User: The target is a DAGKc domain-containing protein from the Patescibacteria group, possibly just one domain of it. Target sequence: MPYFYLYDTFTSERAHAGTLVRIENALTDLGIQGRVGRLTILKSAKDLIDSAIKDGADTVVAVGNDITISKAAAALAGKKPDVALGIIPVGDKEQSVARLLGIPIGVLACHVLSSRIIEAIDLGRVNNQYFIRSVAVSGTPEVECDDRFSLAFNRPHQIKICNLDLWELNGETKMSNPKNQLLETVLTPLPHKGFLGFGKKPEPGSQLVMESCRITSPGNSLPVVVDGERVLKTPVTIKVANARLKVIVGKKRLI
The binder is a 63-residue minibinder. Starting sequence: DDDDDDDIEEYELDFEDFSIKLYYNPDNPDDLLELLEKGFSVFAKYRGRLKERFEEIIEKFSR
The structures, and the binding outcomes judged from their interfaces, are all computer predictions; none has been measured. Position 39 is a glycine in the binder's first helix. Is G39M tolerated there without loss of affinity?

Advisor: Yes, and predicted affinity even improves, so G39M is carried forward. Gly39 has no side chain and only grazes the target's Phe149. Met39 lies firmly against that ring. Elsewhere, the binder's Phe43 gains contacts with the target's Leu187 and Ser206, while the binder's Leu22 loses its hold on Phe149. The likely reason is that a greasy side chain now covers an exposed aromatic one.

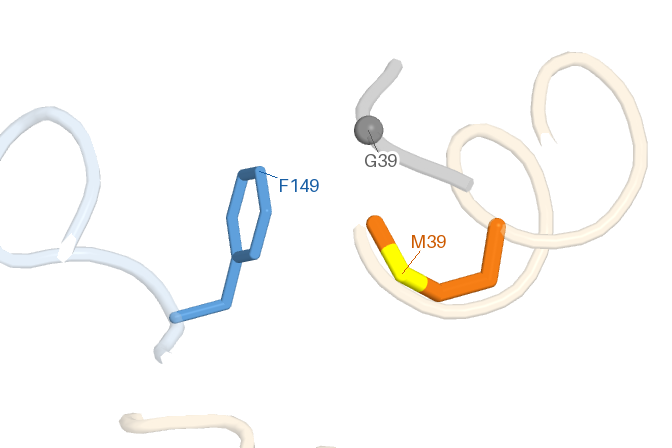
G39M beside the target's Phe149, with the old residue in gray, the new one in orange and the target in blue. The close-ups each come from a single predicted structure, whose polar contacts are dashed; the text follows the consensus of the predictions, so the two can differ.

User: With Met39 in place, take L22I/K38Y. Residue 22 is in the second strand, and residue 38 is next to Met39 in the helix. Is the pair likely to strengthen binding?

Advisor: Yes, likely: the variant is predicted to bind better and becomes the working design. Residue 22 makes only slight contact with the target's Arg148 and Phe149, as leucine or as isoleucine. Position 38 changes more. Lys38 has little contact with Phe149 and Val209, whereas Tyr38 rests on Leu208 and its side chain hydrogen-bonds to the backbone of Val209. A salt bridge from the binder's Asp31 to Arg148 disappears. Tyrosine plausibly suits this spot because it is both aromatic and able to hydrogen-bond, but the two substitutions came together, so neither can claim the gain.

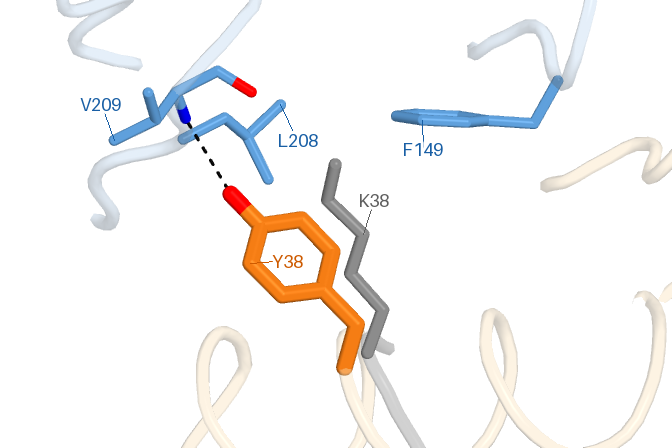
K38Y near the target's Phe149, Leu208 and Val209.

User: Asp17 is in the loop just before that second strand. Should D17L go into the affinity-maturation round?

Advisor: No; it seems to undermine binding, by a plain margin in the prediction, and Asp17 stays. Asp17 pairs through its backbone with the target's Asn154 and Arg155, forms a salt bridge with Arg155 and touches His157. It does this despite sitting near the like-charged Glu203. Leu17 keeps the backbone pairing with Asn154 and gains contact with Pro189 and Glu203, but it has no charge to offer Arg155. That loss probably matters more than the added greasy contact.

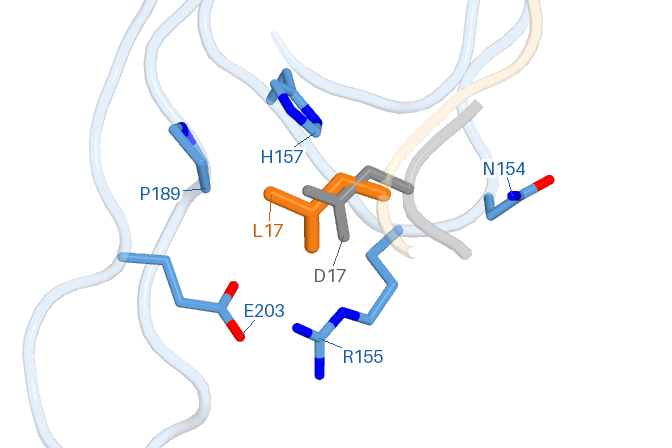
D17L among the target's Asn154, Arg155, His157, Pro189 and Glu203.

User: Weaker or stronger: the binder with E34W? Glu34 is in the first helix.

Advisor: Neither, as far as the prediction can tell, so the working design keeps Glu34. The glutamate only skims the target's Arg148 here, and the much larger tryptophan does no more. With so little contact before and after, a neutral result is unsurprising.

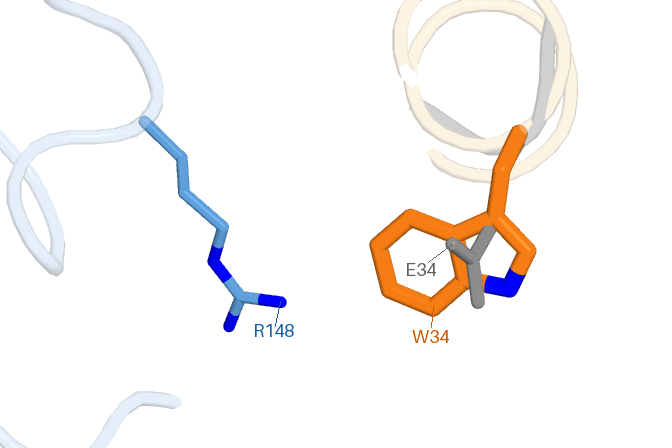
E34W near the target's Arg148.

User: Now a double change, Y23V/L35A: one residue in the second strand, one in the first helix. Does the variant weaken or strengthen the association of the binder with the target?

Advisor: It weakens it, and the predicted loss is large; neither substitution is kept. Tyr23 pairs through its backbone with the target's Arg148, lies across Arg148, Phe149 and Ser150, and hydrogen-bonds to Ser150. Val23 holds none of these. Leu35 covers Arg148 and Phe149, while Ala35 just brushes Arg148. The binder also settles differently, and Tyr38 loses its contacts with Leu208 and Val209. Both new side chains are smaller, which probably leaves the surface poorly covered, but this variant can't say which one does more harm.

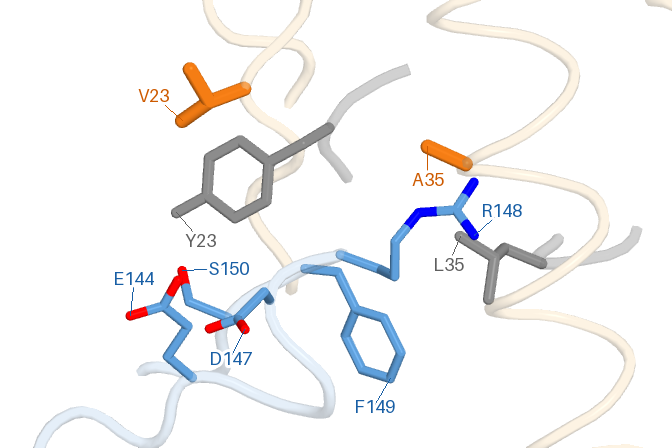
Y23V/L35A over the target's Arg148, Phe149 and Ser150.

User: I'd be much obliged if you could tell me whether F18T/S19I improves the affinity of this binder for the target. Both residues are in the second strand.

Advisor: No, predicted affinity drops, and by a lot, so the working design is unchanged. Phe18 sits against the target's Leu151 and Phe153; Thr18 reaches only Phe153. Residue 19 keeps its backbone pairing with Ala152, and Ile19 adds side-chain contact there. Asp17 loses its backbone pairing with Arg155, and Tyr38 comes away from Leu208. A smaller, more polar residue at 18 may fit this greasy patch poorly, though the effect of S19I can't be separated from it.

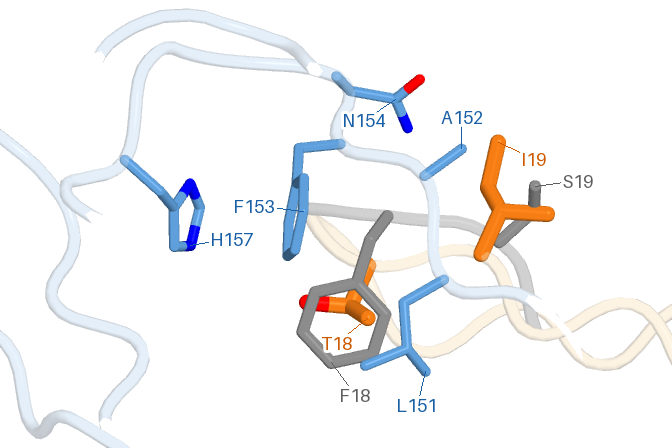
F18T/S19I facing the target's Leu151, Ala152 and Phe153.

User: Back to Tyr23, this time alone. Is Y23R tolerated without loss of affinity?

Advisor: No, affinity is lost, again heavily in the prediction, and Tyr23 remains. Arg23 keeps no lasting contact with the target: the backbone pairing with Arg148, the coverage of Arg148, Phe149 and Ser150, and the hydrogen bond to Ser150 all go. Placing a positive charge next to the target's own Arg148 is a likely cause. Because this is a single substitution, it shows that the design depends on position 23.

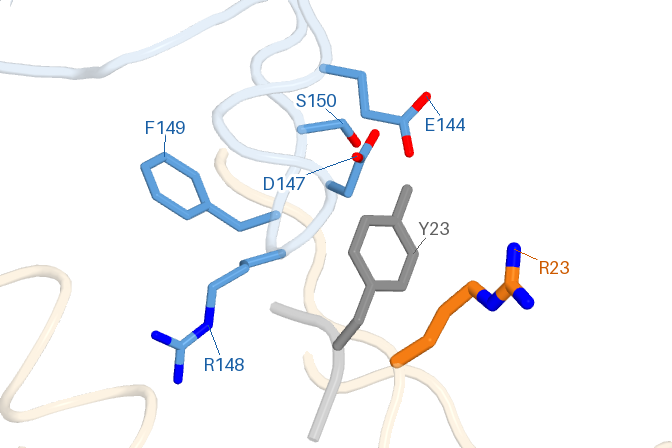
Y23R near the target's Arg148, Phe149 and Ser150.

User: Ile22, next door, has only slight contact with the target. Is I22S likely to strengthen binding?

Advisor: No, it probably weakens it, with a large predicted drop, so Ile22 stays. On paper Ser22 gains contacts: a side-chain hydrogen bond to the backbone of Arg148, and a place against Phe149. But the binder shifts on the target, and Tyr23 loses both its backbone pairing and its side-chain contact with Arg148. Serine is small and polar where isoleucine is greasy, which may unsettle this stretch. The new local contacts evidently don't make up for it.

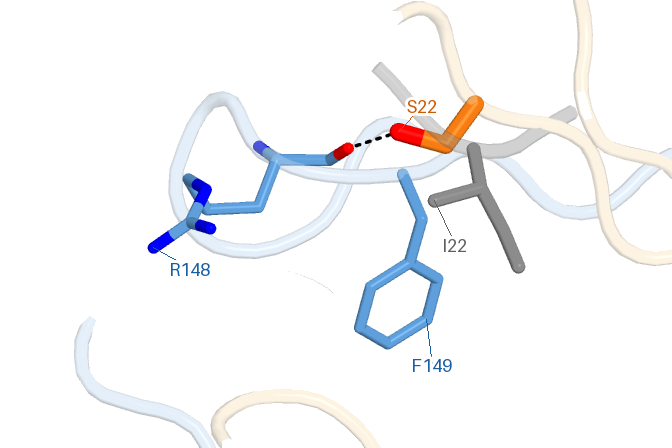
I22S by the target's Arg148 and Phe149.

User: If Asp17 is valued for its charge, glutamate would keep it. Should D17E go into the affinity-maturation round?

Advisor: No; it seems to undermine binding, and the predicted loss is large. Asp17 is retained. Glu17 keeps the salt bridge with Arg155 and the backbone pairing with Asn154, and it touches Pro189. It loses the backbone pairing with Arg155 and the contact with His157, while Tyr23 lets go of Arg148 and Ser150. So negative charge alone is not enough here; the longer side chain probably fits less well than the short one.

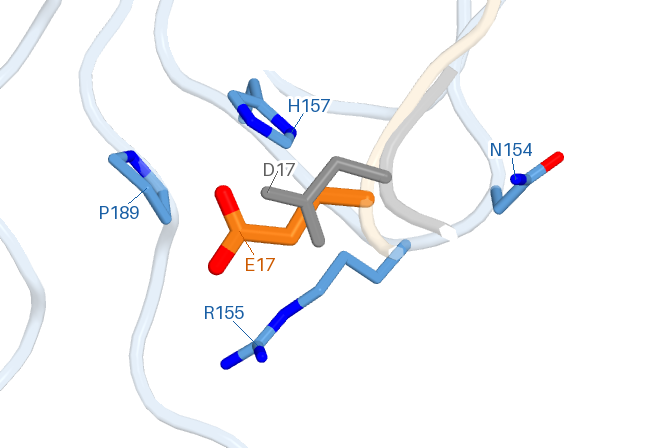
D17E with the target's Asn154, Arg155, His157 and Pro189.

User: Weaker or stronger: the binder with I22V/D31G? Asp31 is in the first helix.

Advisor: Weaker, by a wide predicted margin, and neither substitution is taken up. The direct contacts hardly explain it: residue 22 only grazes Arg148 and Phe149 before and after, and residue 31 only grazes Arg148. The visible losses are elsewhere, in Asp17's backbone pairing with Arg155, Tyr23's contact with Ser150 and Phe43's contact with Leu151. Which of the two substitutions is responsible stays open.

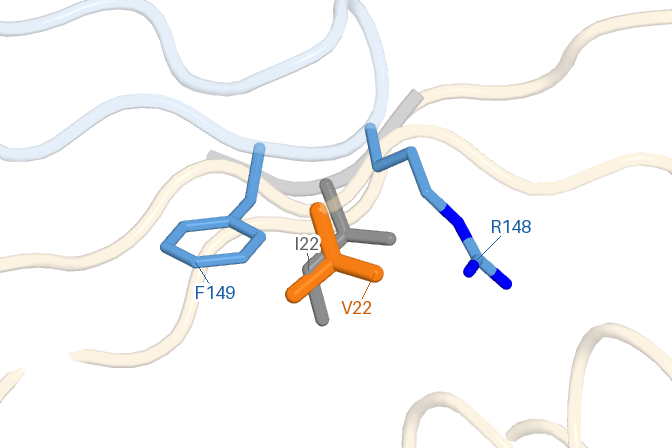
I22V near the target's Arg148 and Phe149.

User: Consider F18L/L50I. Residue 18 faces the target, while residue 50 is in the second helix. Does the variant weaken or strengthen the association of the binder with the target?

Advisor: It strengthens it, according to the prediction, and both substitutions enter the working design. Leu18 stays against the target's Phe153 but gives up Phe18's contact with Leu151. Residue 50 has no lasting contact with the target in either form, and Asp17 loses its touch on His157. The contacts show no gain that would account for the improvement, and the credit can't be divided between the two. Leucine at least keeps position 18 greasy.

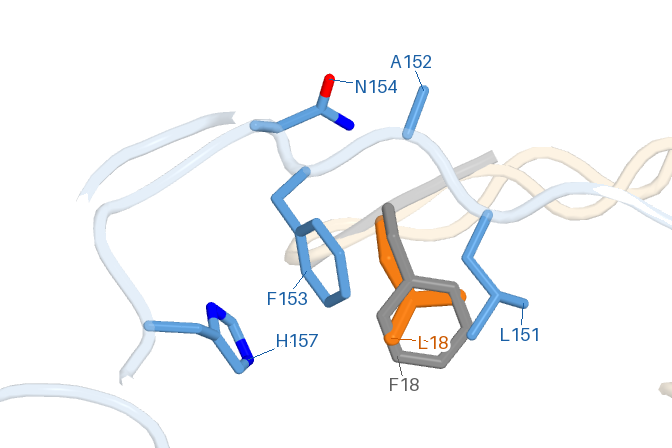
F18L against the target's Phe153, with Leu151 nearby.

User: I'd be much obliged if you could tell me whether E56K/F61Y, both in the second helix, improves the affinity of this binder for the target.

Advisor: No, affinity is predicted to hold steady, and the working design keeps Glu56 and Phe61. Neither position has a lasting contact with the target, before or after. Even reversing a charge at 56 probably matters little at that distance.

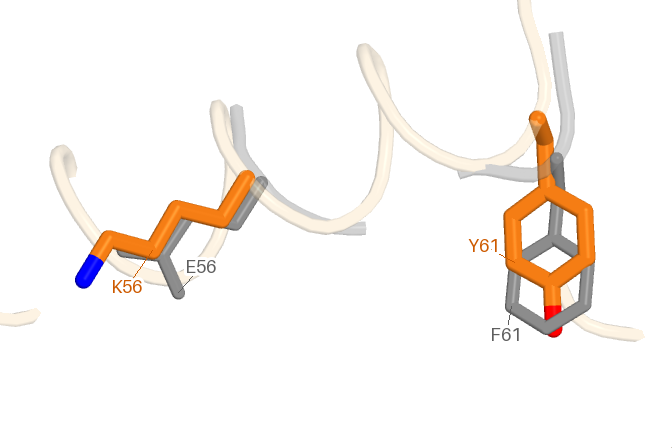
E56K/F61Y, with no target residue close enough to be drawn.

User: Asp17 once more, with a large aromatic. Is D17W tolerated without loss of affinity?

Advisor: No, affinity is lost, plainly though not drastically in the prediction, and Asp17 stays. Trp17 covers the target's Phe153, Arg155 and His157 and keeps the backbone pairing with Asn154, but Asp17's own salt bridge with Arg155 is gone. The binder's Glu16 picks up a salt bridge with Arg155 and Asp31 one with Arg148, yet the variant still falls short. Bulk and surface contact don't seem to replace a short acidic side chain here.

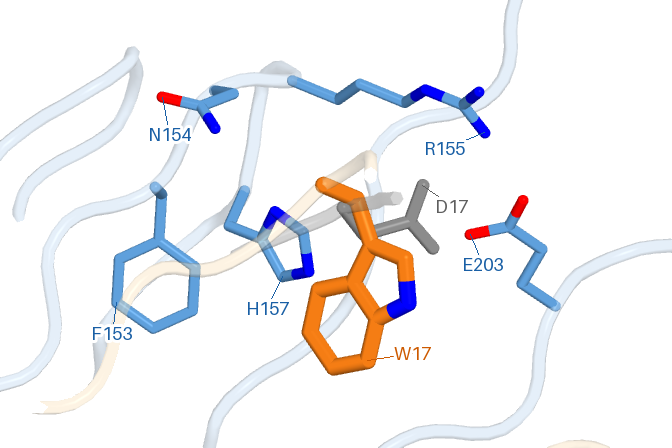
D17W over the target's Phe153, Arg155 and His157.

User: Leu18 is now in the working design. Is trimming it further, with L18A, likely to strengthen binding?

Advisor: No, it probably weakens it, and the predicted loss is large, so Leu18 is kept. Ala18 still touches the target's Phe153, but it is much smaller and likely covers less of that ring. A backbone hydrogen bond from the binder's Phe15 to Asn154 is lost too.

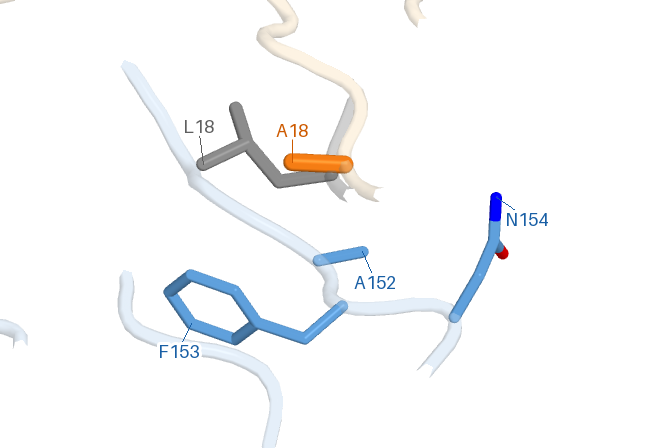
L18A facing the target's Phe153, with Ala152 and Asn154 nearby.

User: Should D30E, at the start of the first helix, go into the affinity-maturation round?

Advisor: Optional; predicted binding seems unaffected, and the working design keeps Asp30. Neither acid has a lasting contact with the target, and the charge is the same. The backbone of Val42 gains a hydrogen bond to Ser206, without visible benefit to the outcome.

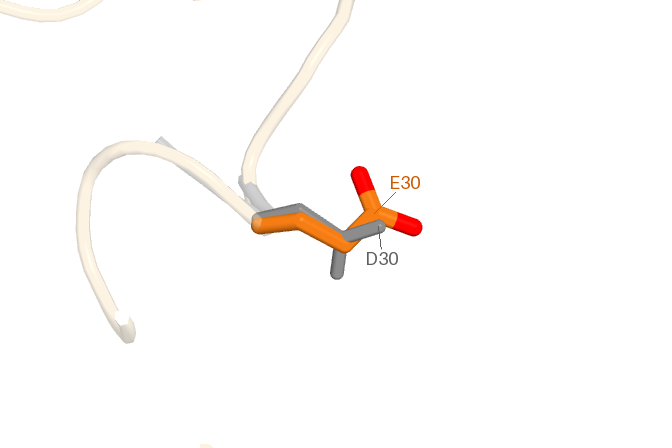
D30E, with no target residue close enough to be drawn.

User: Weaker or stronger: the binder with R53A/I58K, again in the second helix?

Advisor: Neither, by the prediction, and the substitutions are not carried forward. Both positions lack lasting contact with the target before and after, so a change of charge or size there probably has little to act on.

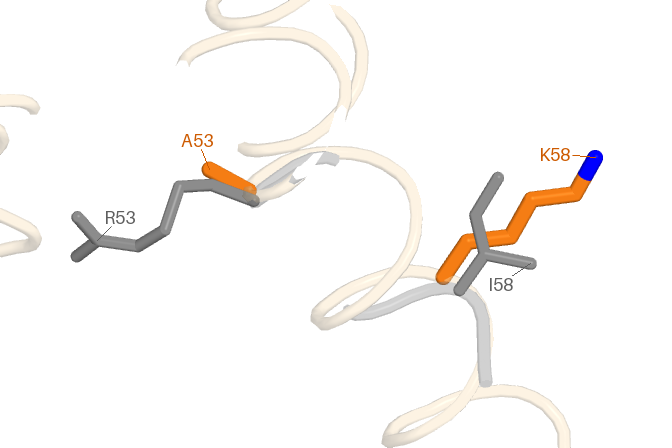
R53A/I58K, with no target residue close enough to be drawn.

User: Which design is the overall best, then?

Advisor: The one carrying G39M, L22I/K38Y and F18L/L50I, predicted to bind far better than the start. Its sequence: DDDDDDDIEEYELDFEDLSIKIYYNPDNPDDLLELLEYMFSVFAKYRGRIKERFEEIIEKFSR

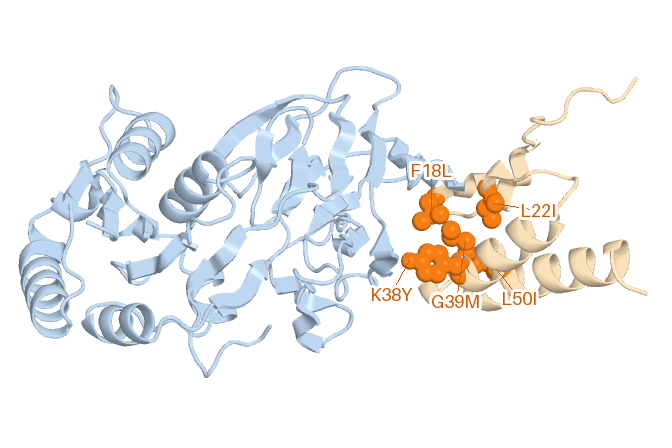
The whole final complex, target in pale blue and binder in pale orange, with the side chains that differ from the start as orange spheres.

User: What does this target want from a binder?

Advisor: The predictions favor a strand that pairs with the target's strand from Arg148 to Ala152, and a helix that covers Phe149 and Leu208 beside it. In the strand, position 23 should stay tyrosine: arginine alone costs a great deal, and valine fails too, though alongside L35A. Position 18 wants a mid-sized greasy residue against Phe153. Leucine serves well, alanine is too small, and threonine does badly in a double change. Position 22 favors isoleucine over serine despite its slight contact; valine remains unsettled.

In the loop, position 17 calls for aspartate, facing Arg155. Leucine and tryptophan lose its charge, glutamate keeps the charge but is longer, and all three are predicted to bind worse.

On the helix, methionine at 39 gives Phe149 a greasy cover. Tyrosine at 38 reaches Leu208 and Val209, though its benefit is not separated from that of L22I. Leucine at 35 looks worth keeping, with the same kind of doubt.

The things to avoid are a positive charge at 23, shrinking the side chain at 18, and replacing Asp17 for the sake of more contact. The substitutions tried at 30, 53, 56, 58 and 61, away from the target, leave predicted binding about level, so effort is better spent on the residues that face it.